A surface that mixes greasy and charged side chains poses a double problem: a binder must cover the first without stranding the second away from water or a partner. The target here, a helix-turn-helix transcriptional regulator from Ruoffia, presents such a mixture across its helices, loops and strands. The binder is a nanobody, numbered sequentially along its chain rather than by an antibody scheme. Every structure and binding effect described here is computed, not measured.

Target sequence: MSMDHDACANLLKSISHPIRLSLVKVLSDCEEMSVGSIQKVLDLPQSTVSQQLMKLKQVNAVSTRREGTRIYYKLIDHRIKQIIEIL

Starting nanobody: QVQLVESGGGVVQPGRSLRLSCAASGSGSILATMGWYRQAPGKQRELVASIGKYLFRPNYADSVKGRFTISRDNSKNTMYLQMNSLKPEDTAVYYCYARALDVRPGGDGELYVYWGQGTQVTVSS

Co-folded model of the target and the binder:
Amino acid sequence: MSMDHDACANLLKSISHPIRLSLVKVLSDCEEMSVGSIQKVLDLPQSTVSQQLMKLKQVNAVSTRREGTRIYYKLIDHRIKQIIEIL
Amino acid sequence: QVQLVESGGGVVQPGRSLRLSCAASGSGSILATMGWYRQAPGKQRELVASIGKYLFRPNYADSVKGRFTISRDNSKNTMYLQMNSLKPEDTAVYYCYARALDVRPGGDGELYVYWGQGTQVTVSS
């Protein structure tokens, strides 16, 4: 099937940032992860992690699940997962 | 649960090179940071170099900058330290370390530090 170039370009833009690329790589390495664990693994401020994860959620690259006060993120776009495996 | 095995140490003349390796094993963990410490006789253990898995920002002690290079092969869970222009002052036991997150179900979400057994590097005539 041919690819929608506009949608593909937007997908690629969503991960064309060092921090967002790192976020999707972390989430490709495990099923889901809390914001707290992600910030510890990447050694980044929570606000930075949260802001960048929200950008990924806006393009449906990731999904969220709440458990009490914790928010868990999961990589759900299989194309991003395949791109990360090439890199 | 994470095991680290160093190799590549030995005895060399000043000005020569050595390459240390640290192979990591153990399932269910993300090795967020790996690095090297060294301990010379009668001295405290000191950081030599470290590197992250996701954001590649190598960090070096001032005494080794420009001479040592840390690198990481994530596909083999192996980290390397290329040591060039070795000096007698570099003589020490070199320890691999890792900061790891247990990602298995039931994990507590905390990072833990693991150490290798050490490998001797001796620089002398």

Each candidate makes a few swaps in the parent sequence, the best design up to that point.

## Candidate 1

A32S/V103W seems, by prediction, to help binding. In CDR1, Ser32 keeps alanine's contact with the target's Val41 and adds hydrogen bonds to the backbone of Lys40 and Val41. In CDR3, the larger Trp103 extends valine's packing on target Cys30 to Met33. Either gain could be responsible, and both swaps are carried forward.

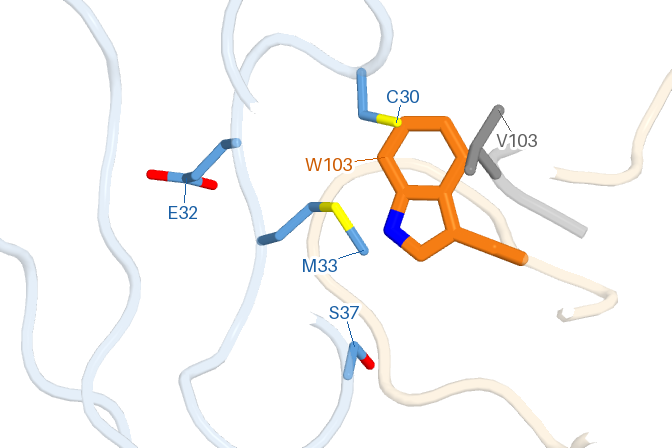
V103W beside target Cys30, Glu32, Met33 and Ser37, with the old side chain gray, the new one orange and target residues blue. These views use one predicted model apiece and draw its polar contacts as dashes; only those that persist from model to model count as bonds in the text.

## Candidate 2

Introduced into the parent sequence, Y54G/L111M severely impairs predicted binding. Tyr54, in CDR2, lies against the target's Lys25, Val26, Val41 and Leu42 and hydrogen-bonds to Asp29. Glycine keeps only a backbone bond to target Ser22. Since Met111 still covers target Lys40 as leucine does, the missing ring is the likelier cause.

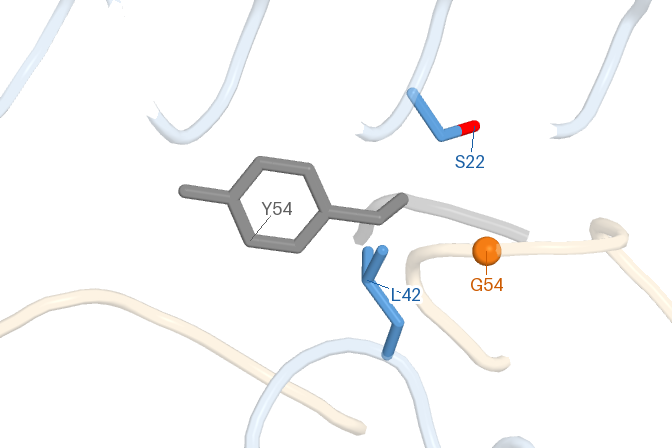
Y54G near target Ser22 and Leu42, with the old binder laid onto the new pose.

## Candidate 3

In the L101W/L111A variant, the modelled hold on the target is much weaker. In CDR3, Trp101 retains leucine's contacts with target Ser37, Lys40 and Val41 and adds Met33, but Ala111 no longer reaches Lys40. Uncovering the lysine's hydrocarbon stem may be costly, or the bulky indole may fit poorly.

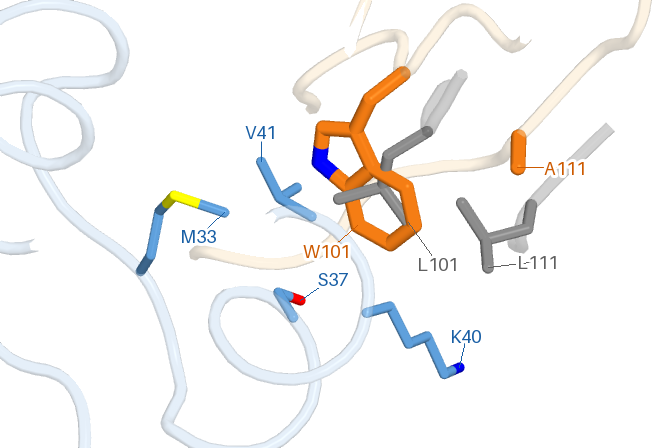
L101W/L111A with target Met33, Ser37, Lys40 and Val41.

## Candidate 4

Predicted binding by S32Y/L55D/D108W falls far behind that of the parent sequence. No reliable pose emerges, so only the old contacts offer clues. The swaps replace the small hydrogen-bonding Ser32, put charge where Leu55 meets target Ile19, Ser22 and Leu44, and remove Asp108, which pairs with target Arg70 and hydrogen-bonds to Ser34 and Ser37.

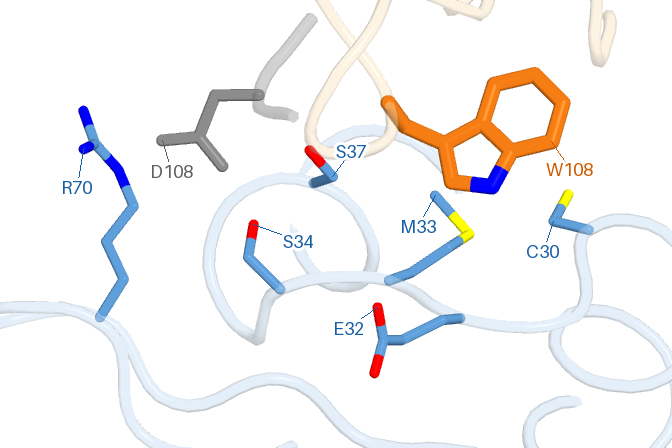
D108W near target Met33, Ser34, Ser37 and Arg70, with the variant laid onto the earlier design's pose.

## Candidate 5

With L101I/G106T, the binder is expected to grip less well. Ile101, which branches closer to the backbone than leucine, keeps target Lys40 and Val41 but loses Ser37. Thr106 gives up glycine's backbone hydrogen bond to target Tyr72, and the binder's Ser32 loses its bonds too. Either branched residue may disturb the seating of CDR3.

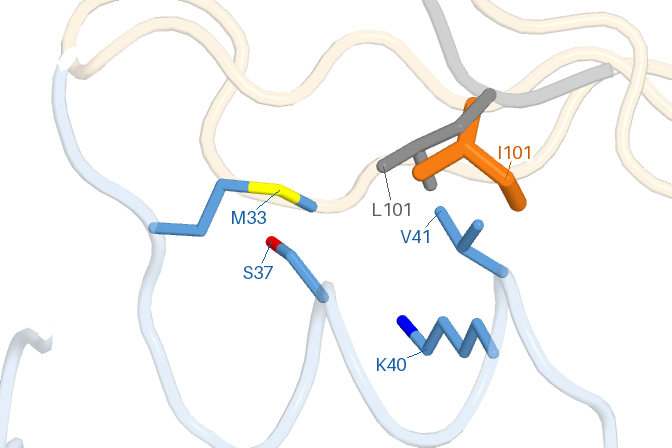
L101I with target Met33, Ser37, Lys40 and Val41.

## Candidate 6

L31W/Y54D brings a large loss in predicted affinity, and the model finds no trustworthy pose. Leu31 only grazes the target's Val41, whereas Tyr54 is deeply engaged. Aspartate at 54 would remove the ring and bring negative charge near target Asp29, a plausible cause, although Trp31 may contribute.

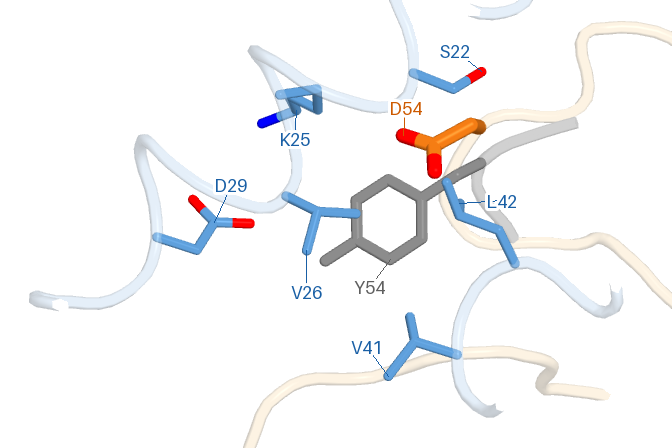
Y54D with target Ser22, Lys25, Val26, Asp29, Val41 and Leu42.

## Candidate 7

K53R/W103F appears to help binding in the model. Lys53 has no lasting contact, while Arg53 just brushes the target's Asp29 and Val41. Phe103 gives up tryptophan's packing on target Cys30 and Met33 and only skims Ser37. These contacts do not explain the gain, but both swaps join the parent sequence.

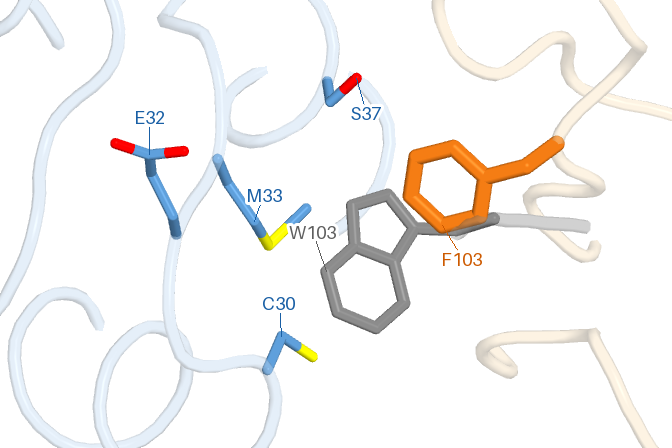
W103F beside target Cys30, Glu32, Met33 and Ser37.

## Candidate 8

Placed in the parent sequence, R53L/L101I/G109P sharply reduces computed binding. The pose shifts, Leu53 makes no stable contact, and Ile101 retains only target Val41. Pro109 meets target Met33 but loses glycine's backbone hydrogen bond to Lys40. Proline's rigid ring and missing amide hydrogen may suit this loop poorly.

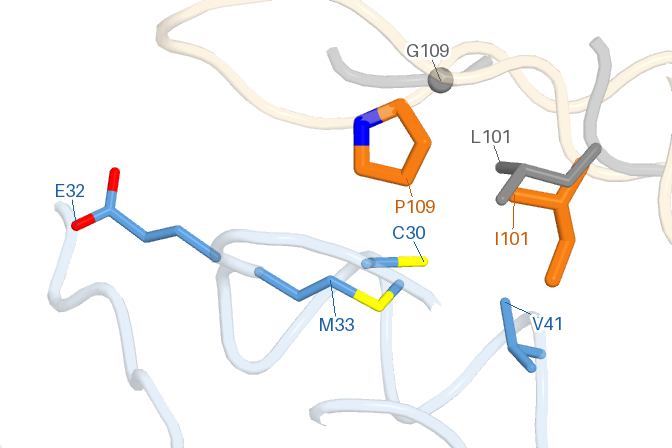
L101I/G109P near target Cys30, Glu32, Met33 and Val41, with the old binder laid onto the new pose.

## Candidate 9

In the L55V/R99H/F103N variant, the predicted hold is far weaker. As the binder shifts, the shorter Val55 trades target Pro18 and Leu44 for Leu42. His99 loses arginine's glancing contact with target Asp43, and polar Asn103 only grazes target Asp29 and Cys30. Reduced hydrophobic bulk may matter, though no swap is isolated.

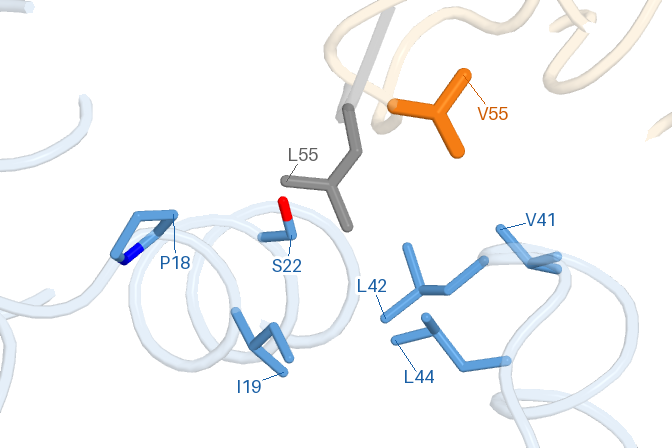
L55V with target Pro18, Ile19, Ser22, Val41, Leu42 and Leu44.

## Candidate 10

Modelled binding by Y54E/L55Y trails that of the parent sequence by a wide margin. Glu54 still touches the target's Lys25 and Leu42 but loses Val26, and a hydrogen bond to Asp29 becomes a close approach of like charges. Tyr55 keeps target Pro18 and exchanges Leu44 for Ile19. Repulsion probably outweighs a new salt bridge from binder Arg53 to Asp29.

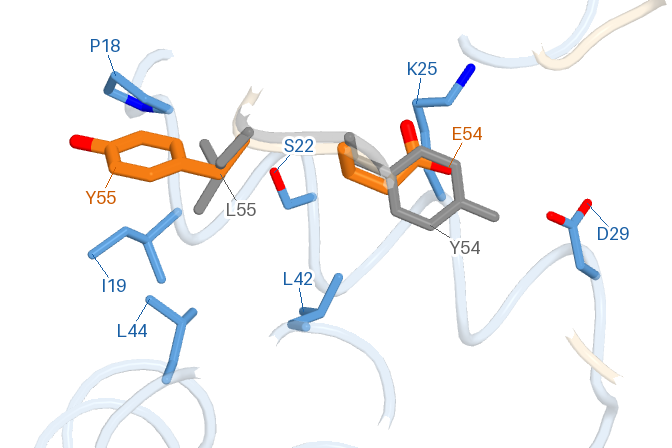
Y54E/L55Y with target Pro18, Ile19, Ser22, Lys25, Asp29, Leu42 and Leu44.

## Candidate 11

With G52H/F56G/D102R, the binder is predicted to grip better. Where glycine offers no steady contact, His52 in CDR2 hydrogen-bonds to the backbone of target Val41 and rests on Leu42. Binder Arg53 forms a salt bridge with target Asp29, although Ser32 loses its hydrogen bonds. Positions 56 and 102 have no lasting contact before or after, making His52 the most visible explanation. All three swaps are kept.

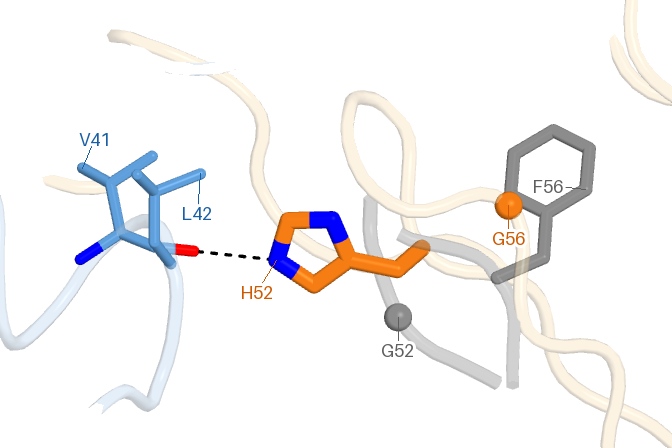
G52H/F56G with target Val41 and Leu42.

## Candidate 12

Y54T/G106A lowers predicted affinity. Thr54 hydrogen-bonds to the target's Ser22 and touches Lys25, but loses tyrosine's contacts with Val26, Asp29, Val41 and Leu42. Ala106 forfeits glycine's backbone bond, which in this parent goes to target Arg70. Threonine seems too short to replace the ring, though both losses may count.

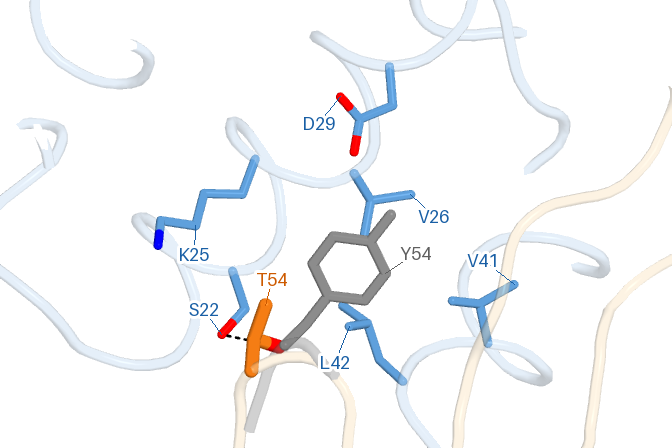
Y54T with target Ser22, Lys25, Val26, Asp29, Val41 and Leu42.

## Candidate 13

D108G/G109F seems to hurt computed binding badly. Gly108 loses aspartate's salt bridge to the target's Arg70, its hydrogen bond to Ser34 and its contact with Gly36. Phe109 leans on target Ser37 but lacks glycine's backbone bonds to Ser37 and Lys40. Added packing apparently cannot replace this polar network.

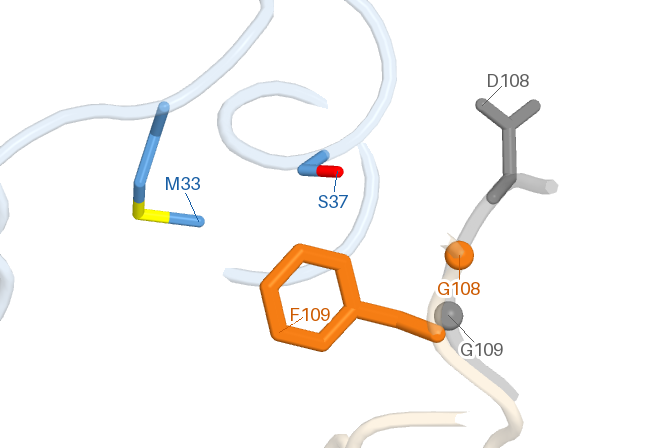
D108G/G109F near target Met33 and Ser37, with the old binder laid onto the new pose.

## Candidate 14

Made in the parent sequence, S32A/H52G greatly weakens predicted binding. Ala32 touches the target's Val41 just as serine does, whereas Gly52 loses both the bond to Val41's backbone and the contact with Leu42. This supports a role for His52, although the serine changes with it.

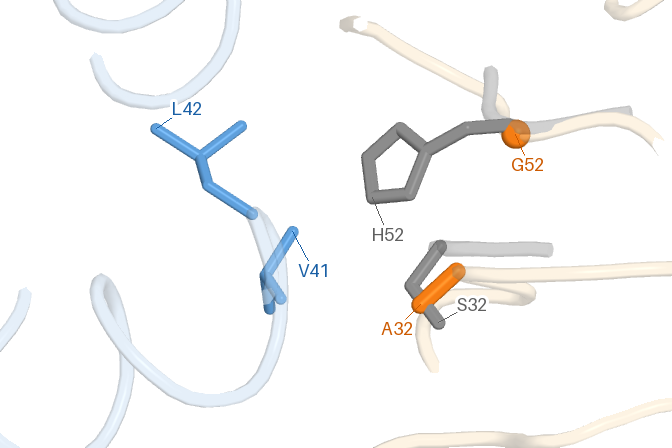
S32A/H52G with target Val41 and Leu42.

## Candidate 15

In the L101Q/G107F/G109D variant, the expected hold is much weaker. Gln101 gains a hydrogen bond to the backbone of target Val41 but loses Met33 and Ser37. Phe107 forms a backbone bond to target Arg70, which glycine only grazes. Asp109 bonds to target Ser37 but drops Lys40, while binder Asp108 loses target Ser34. The new bonds seem not to repay the disrupted CDR3 contacts.

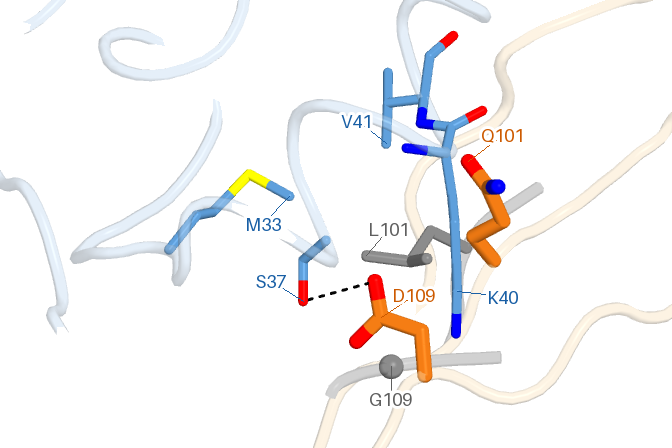
L101Q/G109D with target Met33, Ser37, Lys40 and Val41.

## Candidate 16

Predicted binding by F103L/G107F/G109P falls short of that of the parent sequence. In this parent, Phe103 covers the target's Cys30 and Met33; leucine keeps only Cys30. Phe107 merely brushes target Glu32, and Pro109 trades backbone bonds to target Ser37 and Lys40 for contact with Met33. The pose shifts, perhaps because the loop loses two flexible glycines.

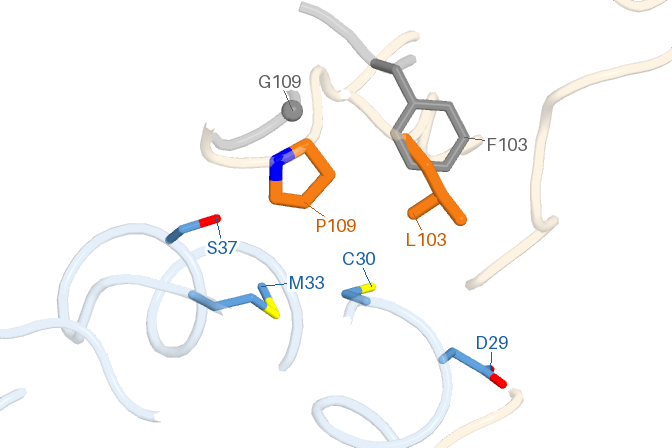
F103L/G109P near target Asp29, Cys30, Met33 and Ser37, with the old binder laid onto the new pose.

## What the site asks for

The best design is candidate 11, which carries A32S/G52H/K53R/F56G/D102R/V103F relative to the start. Its predicted binding is far better than the starting nanobody's, and its interface is modelled with confidence.

Final nanobody: QVQLVESGGGVVQPGRSLRLSCAASGSGSILSTMGWYRQAPGKQRELVASIHRYLGRPNYADSVKGRFTISRDNSKNTMYLQMNSLKPEDTAVYYCYARALRFRPGGDGELYVYWGQGTQVTVSS

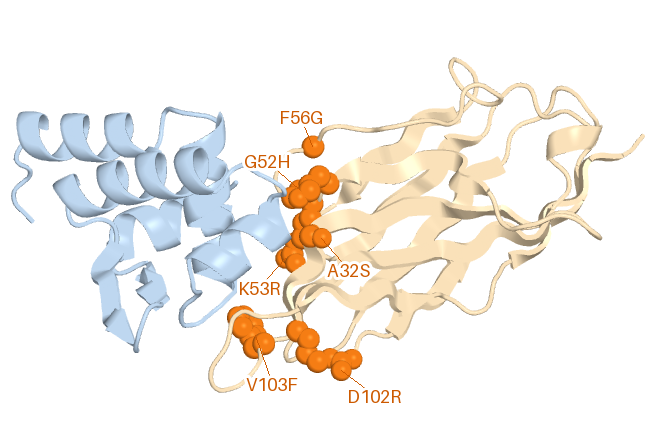
The whole final complex, with the target pale blue, the binder pale orange and side chains that differ from the start shown as orange spheres.

Because the swaps come in groups, each positional preference is an inference. In CDR2, the predictions favor Tyr54, whose ring spans the target's Lys25, Val26, Val41 and Leu42 while it hydrogen-bonds to Asp29. Beside it, they favor His52 against the target's Val41 backbone, a positive Arg53 facing Asp29, and a nonpolar Leu55. In CDR1, Ile30 and a small Ser32 help cover target Val41.

In CDR3, they favor Leu101 across target Met33, Ser37, Lys40 and Val41, an aromatic Phe103 by Cys30 and Met33, and Leu111 on Lys40. An acidic Asp108 pairs with target Arg70, flanked by glycines at 106 and 109 that bond through their backbones.

The predictions disfavor small or acidic residues at binder position 54, replacements for Leu101 or those two glycines, and loss of His52 or Asp108. Extra bulk or an extra hydrogen bond appears to be of little use when it displaces these contacts.